The target was general transcription and DNA repair factor IIH subunit TFB5 from the leotiomyceta fungi, a small component of the TFIIH complex. Its site comprised the N-terminal loop, an exposed strand, and parts of the neighbouring strands and helices.

Target sequence: MVRAIRGVLVECDPAIKSIIVNIDSQNHDYIIEELDEQRLVVKENMMVSLKTKLDDRLKETTQQEDEESDSN

The starting design was a 92-residue minibinder: SKEMIEVIEMMIDVSEKLLKMLKRGPPPGGIKEAPALVFDEEDKGNPIIKAFMNFHPDAAAYLNFAKGDRKRLIREARKMIRYLKRELRKLQ

All structures and effects on binding described here were computational predictions, and none was measured.

Binder residues K32, A34, A36 and V38 formed a strand whose backbone hydrogen-bonded to target E11, L9, G7 and I5, respectively. The binder's first helix and the loop after its strand held the target's N-terminal segment, while its second helix reached target E11. Each trial edited the best design so far, called the template, and was judged against it.

Trial 1 introduced A34V/F65Y, which according to the structural model increased binding to the target. On the binder strand, V34 kept alanine's backbone hydrogen bond with target L9. In the second helix, Y65 rested against target E11 as phenylalanine had, and nearby binder I31 gained contact with target C12. Valine generally favours strands and may have steadied this one, but neither edit was tested alone, so neither could take the credit. Both were carried forward in the new template.

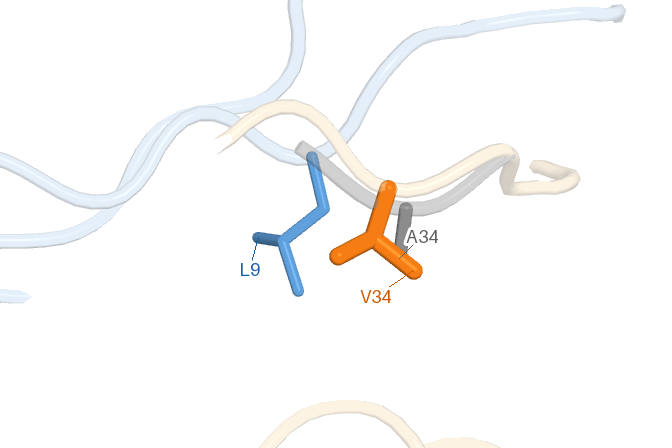
A34V beside target L9, with the old side chain in gray, the new one in orange and the target residue in blue. Here and below, any dashes link polar atoms that lie close in one sampled model; a bond that most other predictions lack is treated as absent in the text.

In trial 2, the E33G variant was predicted to associate with the target less readily than the template. This strand glutamate had lain against target V8 and M47 and formed a salt bridge with target K51. Glycine only grazed target V8 and L9. Its neighbours suffered too: binder I31 left target C12, and binder K32 lost its backbone hydrogen bond with target E11. Removing the side chain probably loosened this end of the strand.

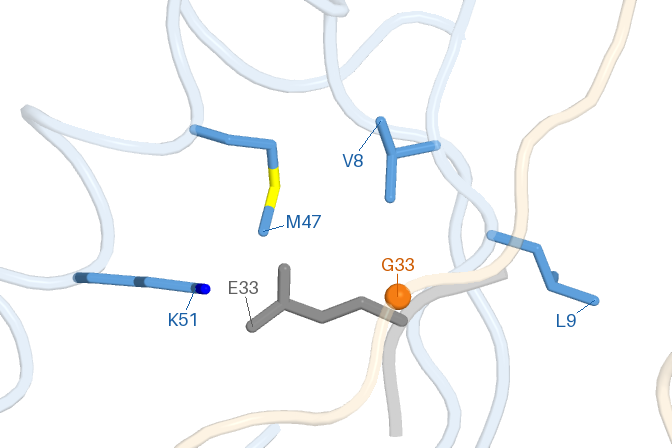
E33G with target V8, L9, M47 and K51.

Trial 3 combined M10E/Y65Q, a pair computed to be harmful for binding. In the first helix, M10 had covered target A4 and R6, whereas E10 made a salt bridge with that arginine. Q65 replaced the ring's packing against target E11 with a hydrogen bond. Both edits traded packing for polar interactions, which may not have repaid the cost of shedding water. New contacts from binder V14 to target R6 and binder I31 to target V10 did not rescue the pair.

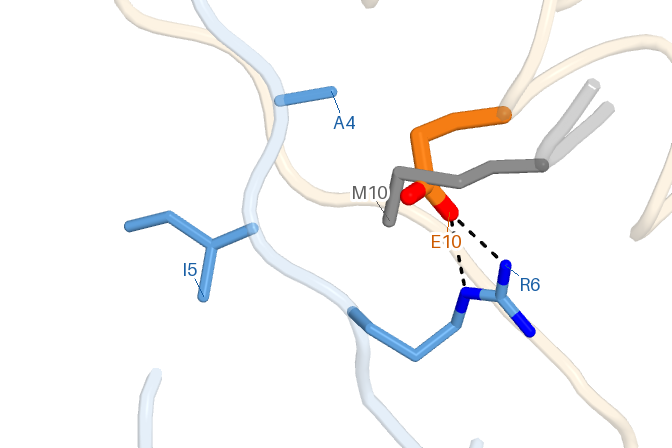
M10E with target A4, I5 and R6.

K50R in the binder, trial 4, was expected to leave affinity about the same. Neither lysine nor arginine made lasting contact with the target from this second-helix position, and the positive charge was conserved. The template kept K50.

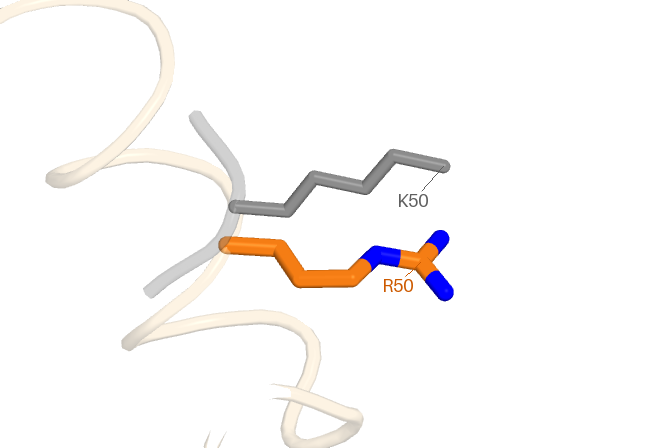
K50R, with no target residue close enough to be drawn.

Trial 5 paired M10E/D43K, and the structural model indicated a large decrease in binding. E10 again exchanged packing for a salt bridge with target R6. In the loop after the strand, D43 had touched target V2 and hydrogen-bonded to the backbone of target R3. K43 instead bonded to the backbone of target M1 and lay against M1 and V2. A lysine may be poorly suited to the positive surroundings of the target's N-terminus, although its effect could not be separated from that of M10E.

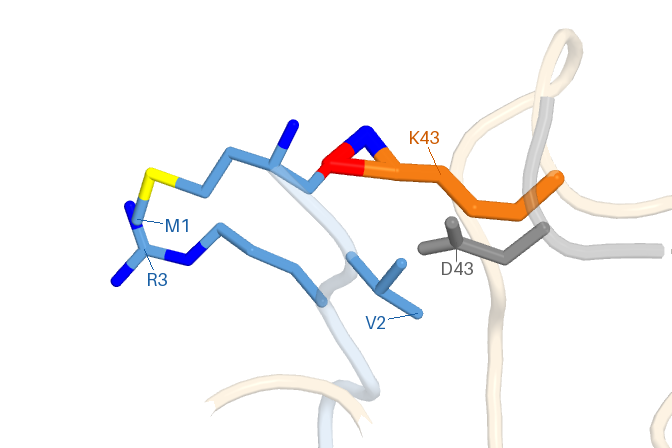
D43K with target M1, V2 and R3.

The V7L variant of trial 6 was modelled as binding less readily than the template. From the first helix, V7 had fitted against target V2, R3 and A4, but leucine retained only R3 and A4. Binder M4 and D43 also lost target V2, and binder E3 lost target M1, while binder E3, D40 and D43 gained interactions with target R3. The larger side chain seemed to displace the target's N-terminus, at a cost the new contacts did not cover.

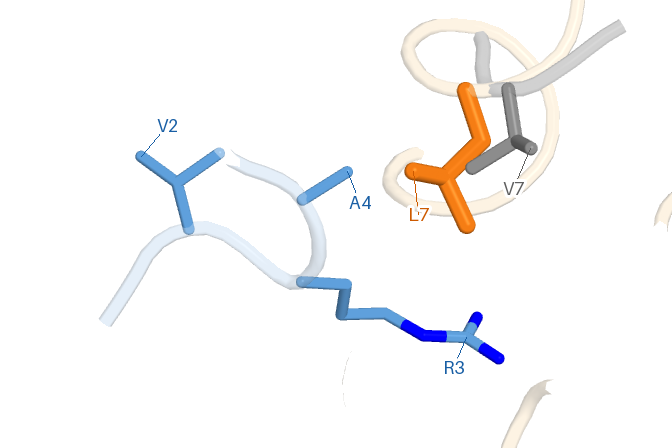
V7L with target V2, R3 and A4.

In trial 7, H56V was very harmful for predicted binding. The histidine, in the second helix, had only brushed target L9, and valine made no stable contact. Binder I31 also lost target C12. Such small changes did not explain so large an effect, though valine's poor fit to helices may have contributed.

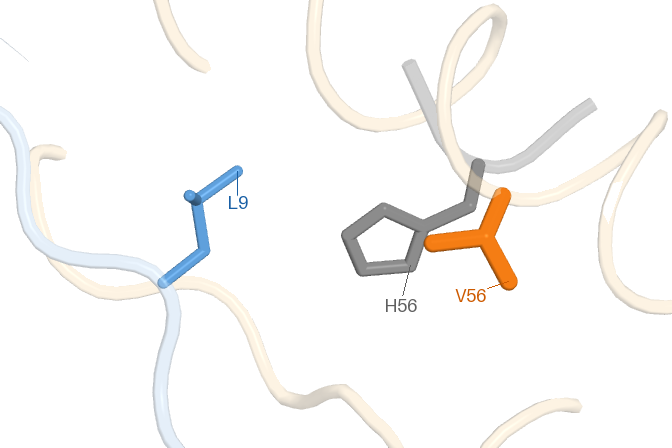
H56V with target L9.

Trial 8 tested E33D, which was expected to lower affinity for the target. Aspartate preserved the salt bridge with target K51 but, being one methylene shorter, gave up the packing against target V8 and M47. Binder K32 again lost its backbone bond with target E11, and binder I31 shifted from target C12 to V10. Charge alone was apparently not enough at position 33.

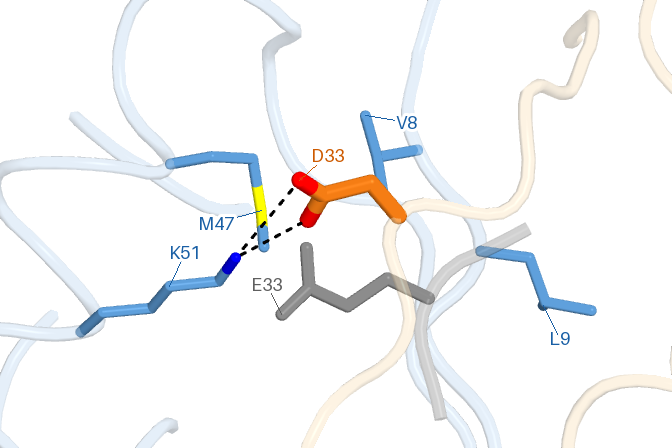
E33D with target V8, L9, M47 and K51.

Trial 9 made the edits E3L/K32L, which in the structural model sharply decreased binding. In the first helix, L3 kept glutamate's contact with target M1 but lost target V2. On the strand, L32 kept the backbone bond with target E11 but no longer lay against that residue, and binder I31 lost target C12. Lysine's positive charge may have suited the acidic E11, but either edit could have caused the decline.

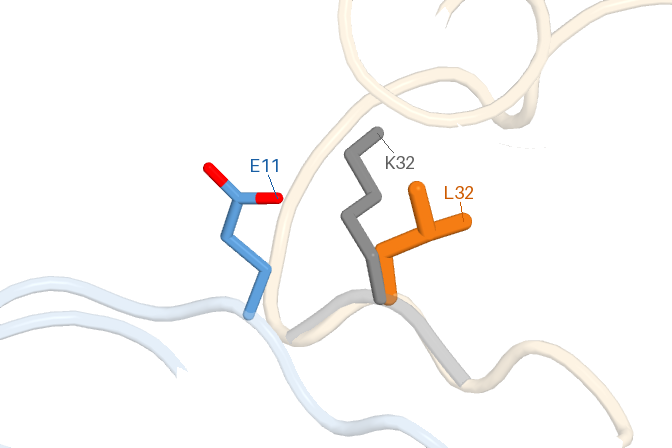
K32L with target E11.

In trial 10, the F39D/D43R variant was predicted to associate far less readily than the template. Both edits fell in the loop after the strand. D39 still touched target A4, as phenylalanine had, but R43 lost the hydrogen bond to the backbone of target R3 and only skimmed target M1 and V2. The first helix also lost its hold, with binder M4 and V7 leaving target V2, and binder D13 came near the like-charged target E44. Together the edits appeared to disturb the whole cradle around the target's N-terminus.

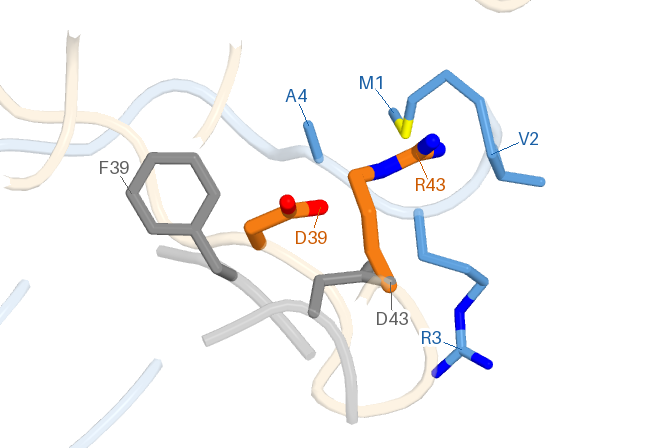
F39D and D43R with target M1, V2, R3 and A4.

Trial 11 joined V7L/K32M, and the pair was computed to be strongly harmful for binding. L7 repeated much of its earlier rearrangement, with the binder losing contacts to target V2 and gaining them to target R3. M32 lost the backbone bond with target E11 and made only glancing contact with target L9, V10 and E11. Since V7L alone had cost less, replacing K32 probably added to the damage.

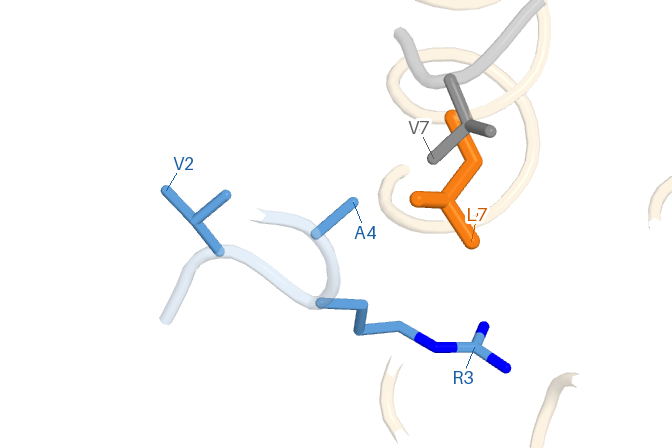
V7L with target V2, R3 and A4.

E33K, in trial 12, was expected to lower affinity. Lysine's long chain preserved the packing against target V8 and M47, but the salt bridge with target K51 disappeared. This complemented the aspartate trial, in which the charge stayed and the packing went. Here the likely problem was a positive charge placed near another lysine.

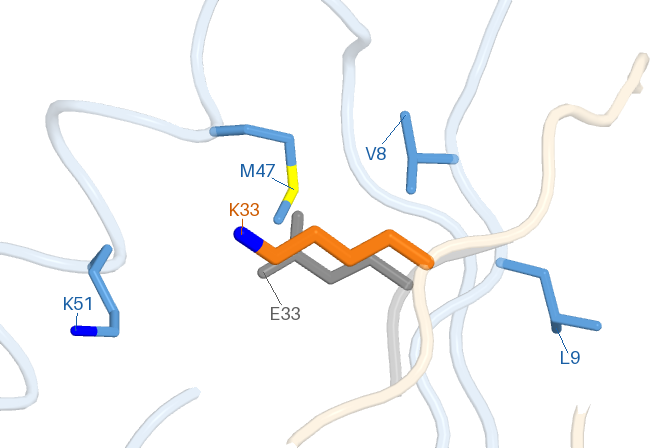
E33K with target V8, L9, M47 and K51.

Trial 13 introduced I31V/P35S, which according to the structural model left binding essentially unaffected. Shortening loop residue I31 removed its contact with target C12. On the strand, P35 had scarcely reached target G7, and serine was similarly peripheral to target G7 and E44. The C12 contact therefore looked dispensable, unless the edits offset each other. Neither was carried forward.

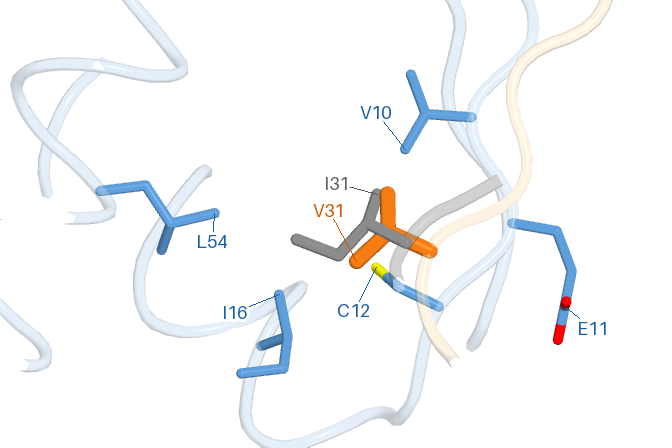
I31V with target V10, E11, C12, I16 and L54.

The N64Y variant of trial 14 was predicted to bind less readily than the template. In the second helix, asparagine had sat at the fringe of target L9 and E11. Tyrosine pressed against both and hydrogen-bonded to the backbone of L9. These added contacts did not explain the result, a reminder that a fuller interface need not be a better one.

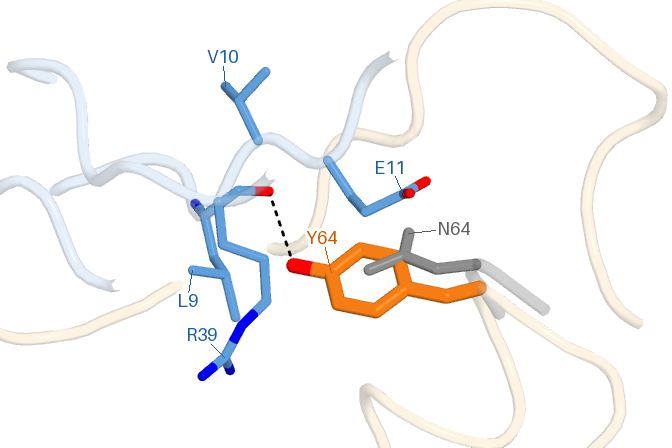
N64Y with target L9, V10, E11 and R39.

In trial 15, E33L was beneficial for predicted binding. Leucine gave up the salt bridge with target K51, kept the contacts with target V8 and M47, and also reached target V10. Those valines and the methionine formed a hydrophobic patch, and covering it apparently mattered more than pairing charges. That reading fitted the other variants: glycine and aspartate were too small, while lysine reached the patch but brought an unsuitable charge. E33L joined A34V/F65Y in the template.

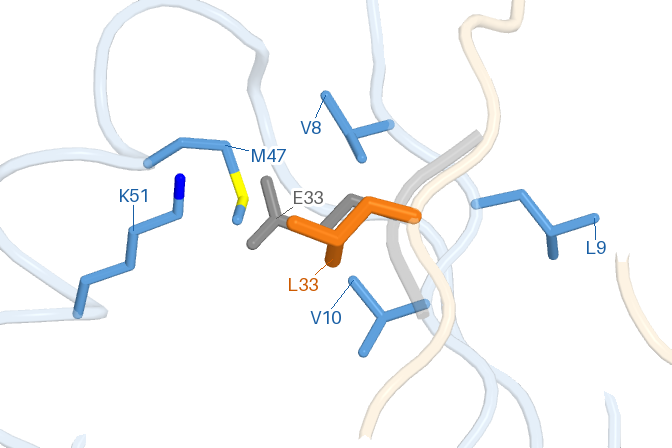
E33L with target V8, L9, V10, M47 and K51.

Trial 16 tested L37E/V38L, which was expected to lower affinity greatly. On the binder strand, L37 had leaned against target R6, while V38 had made a backbone bond with target I5 and nestled against target I32 and V41. The variant could not be placed reliably on the target, so its contacts were unknown. Lost hydrophobic packing at 37 or crowding at 38 were both plausible causes.

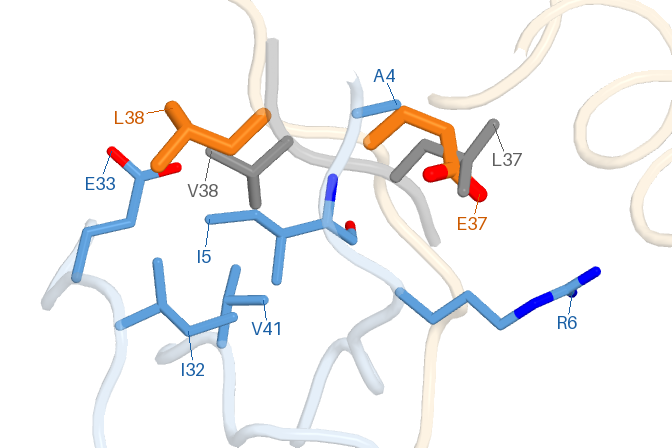
L37E and V38L, laid onto the earlier design's pose, with target A4, I5, R6, I32, E33 and V41.

In trial 17, D40E left binding about the same in the structural model. The loop aspartate had both packed against target R3 and formed a salt bridge with it, whereas the longer glutamate hardly touched it. This suggested that the salt bridge contributed little. The template kept D40.

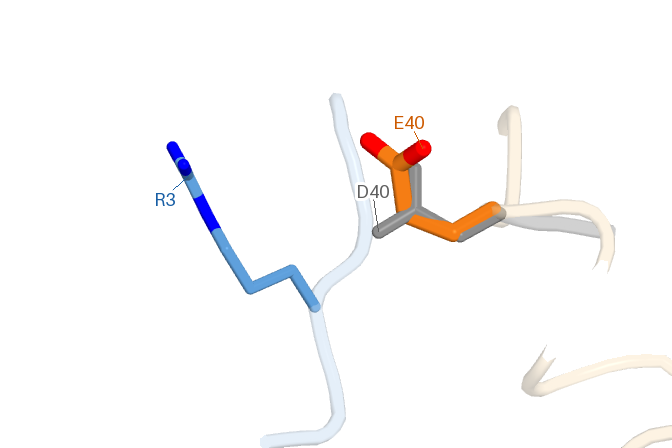
D40E with target R3.

The D40Q variant of trial 18 was predicted to associate about as readily as the template. Neutral glutamine stayed against target R3 without the salt bridge, again suggesting that this charge pair was optional. The edit was not carried forward.

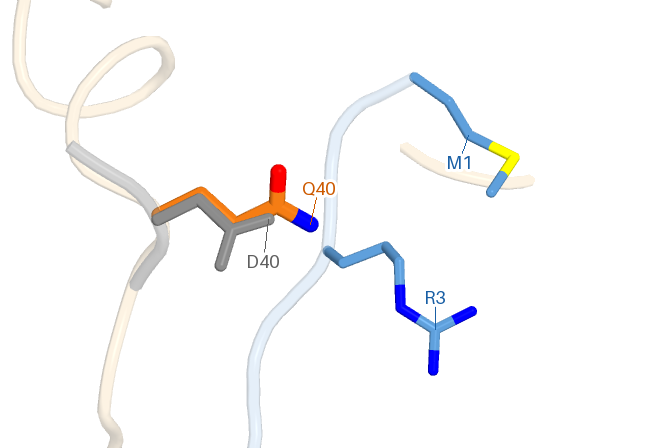
D40Q with target M1 and R3.

The best design overall carried A34V/F65Y from trial 1 and E33L from trial 15. It was predicted to bind far better than the starting design, and its interface was modelled with confidence.

Final sequence: SKEMIEVIEMMIDVSEKLLKMLKRGPPPGGIKLVPALVFDEEDKGNPIIKAFMNFHPDAAAYLNYAKGDRKRLIREARKMIRYLKRELRKLQ

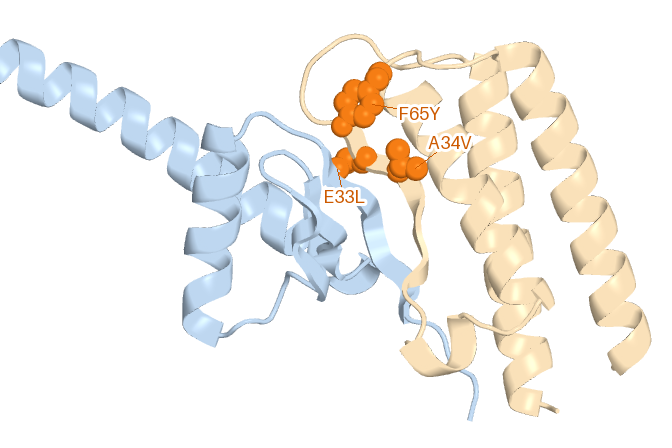
The whole final complex, with the target in pale blue, the binder in pale orange and the side chains of E33L/A34V/F65Y as orange spheres.

Taken together, the predictions favoured a binder strand paired with the target's backbone through positions 32, 34, 36 and 38. The clearest side-chain preference was at binder position 33, for an uncharged, hydrophobic residue large enough to cover target V8, V10 and M47. Valine at 34 and tyrosine at 65 were favoured as a pair. Around the target's N-terminus, the compact valine at binder position 7 did better than leucine, and histidine at 56 was worth keeping despite its minimal contact.

Evidence from paired edits, and so less certain for each residue, supported retaining the binder's hydrophobic M10, L37, V38 and F39, its acidic E3 and D43, and its basic K32. Binder positions 40 and 50, and 31 and 35 together, tolerated the modest changes tried. The predictions argued against a short or positive side chain at 33, extra bulk at 7 or 64, and combinations that placed a positive charge at 43 or exchanged hydrophobic side chains for polar ones.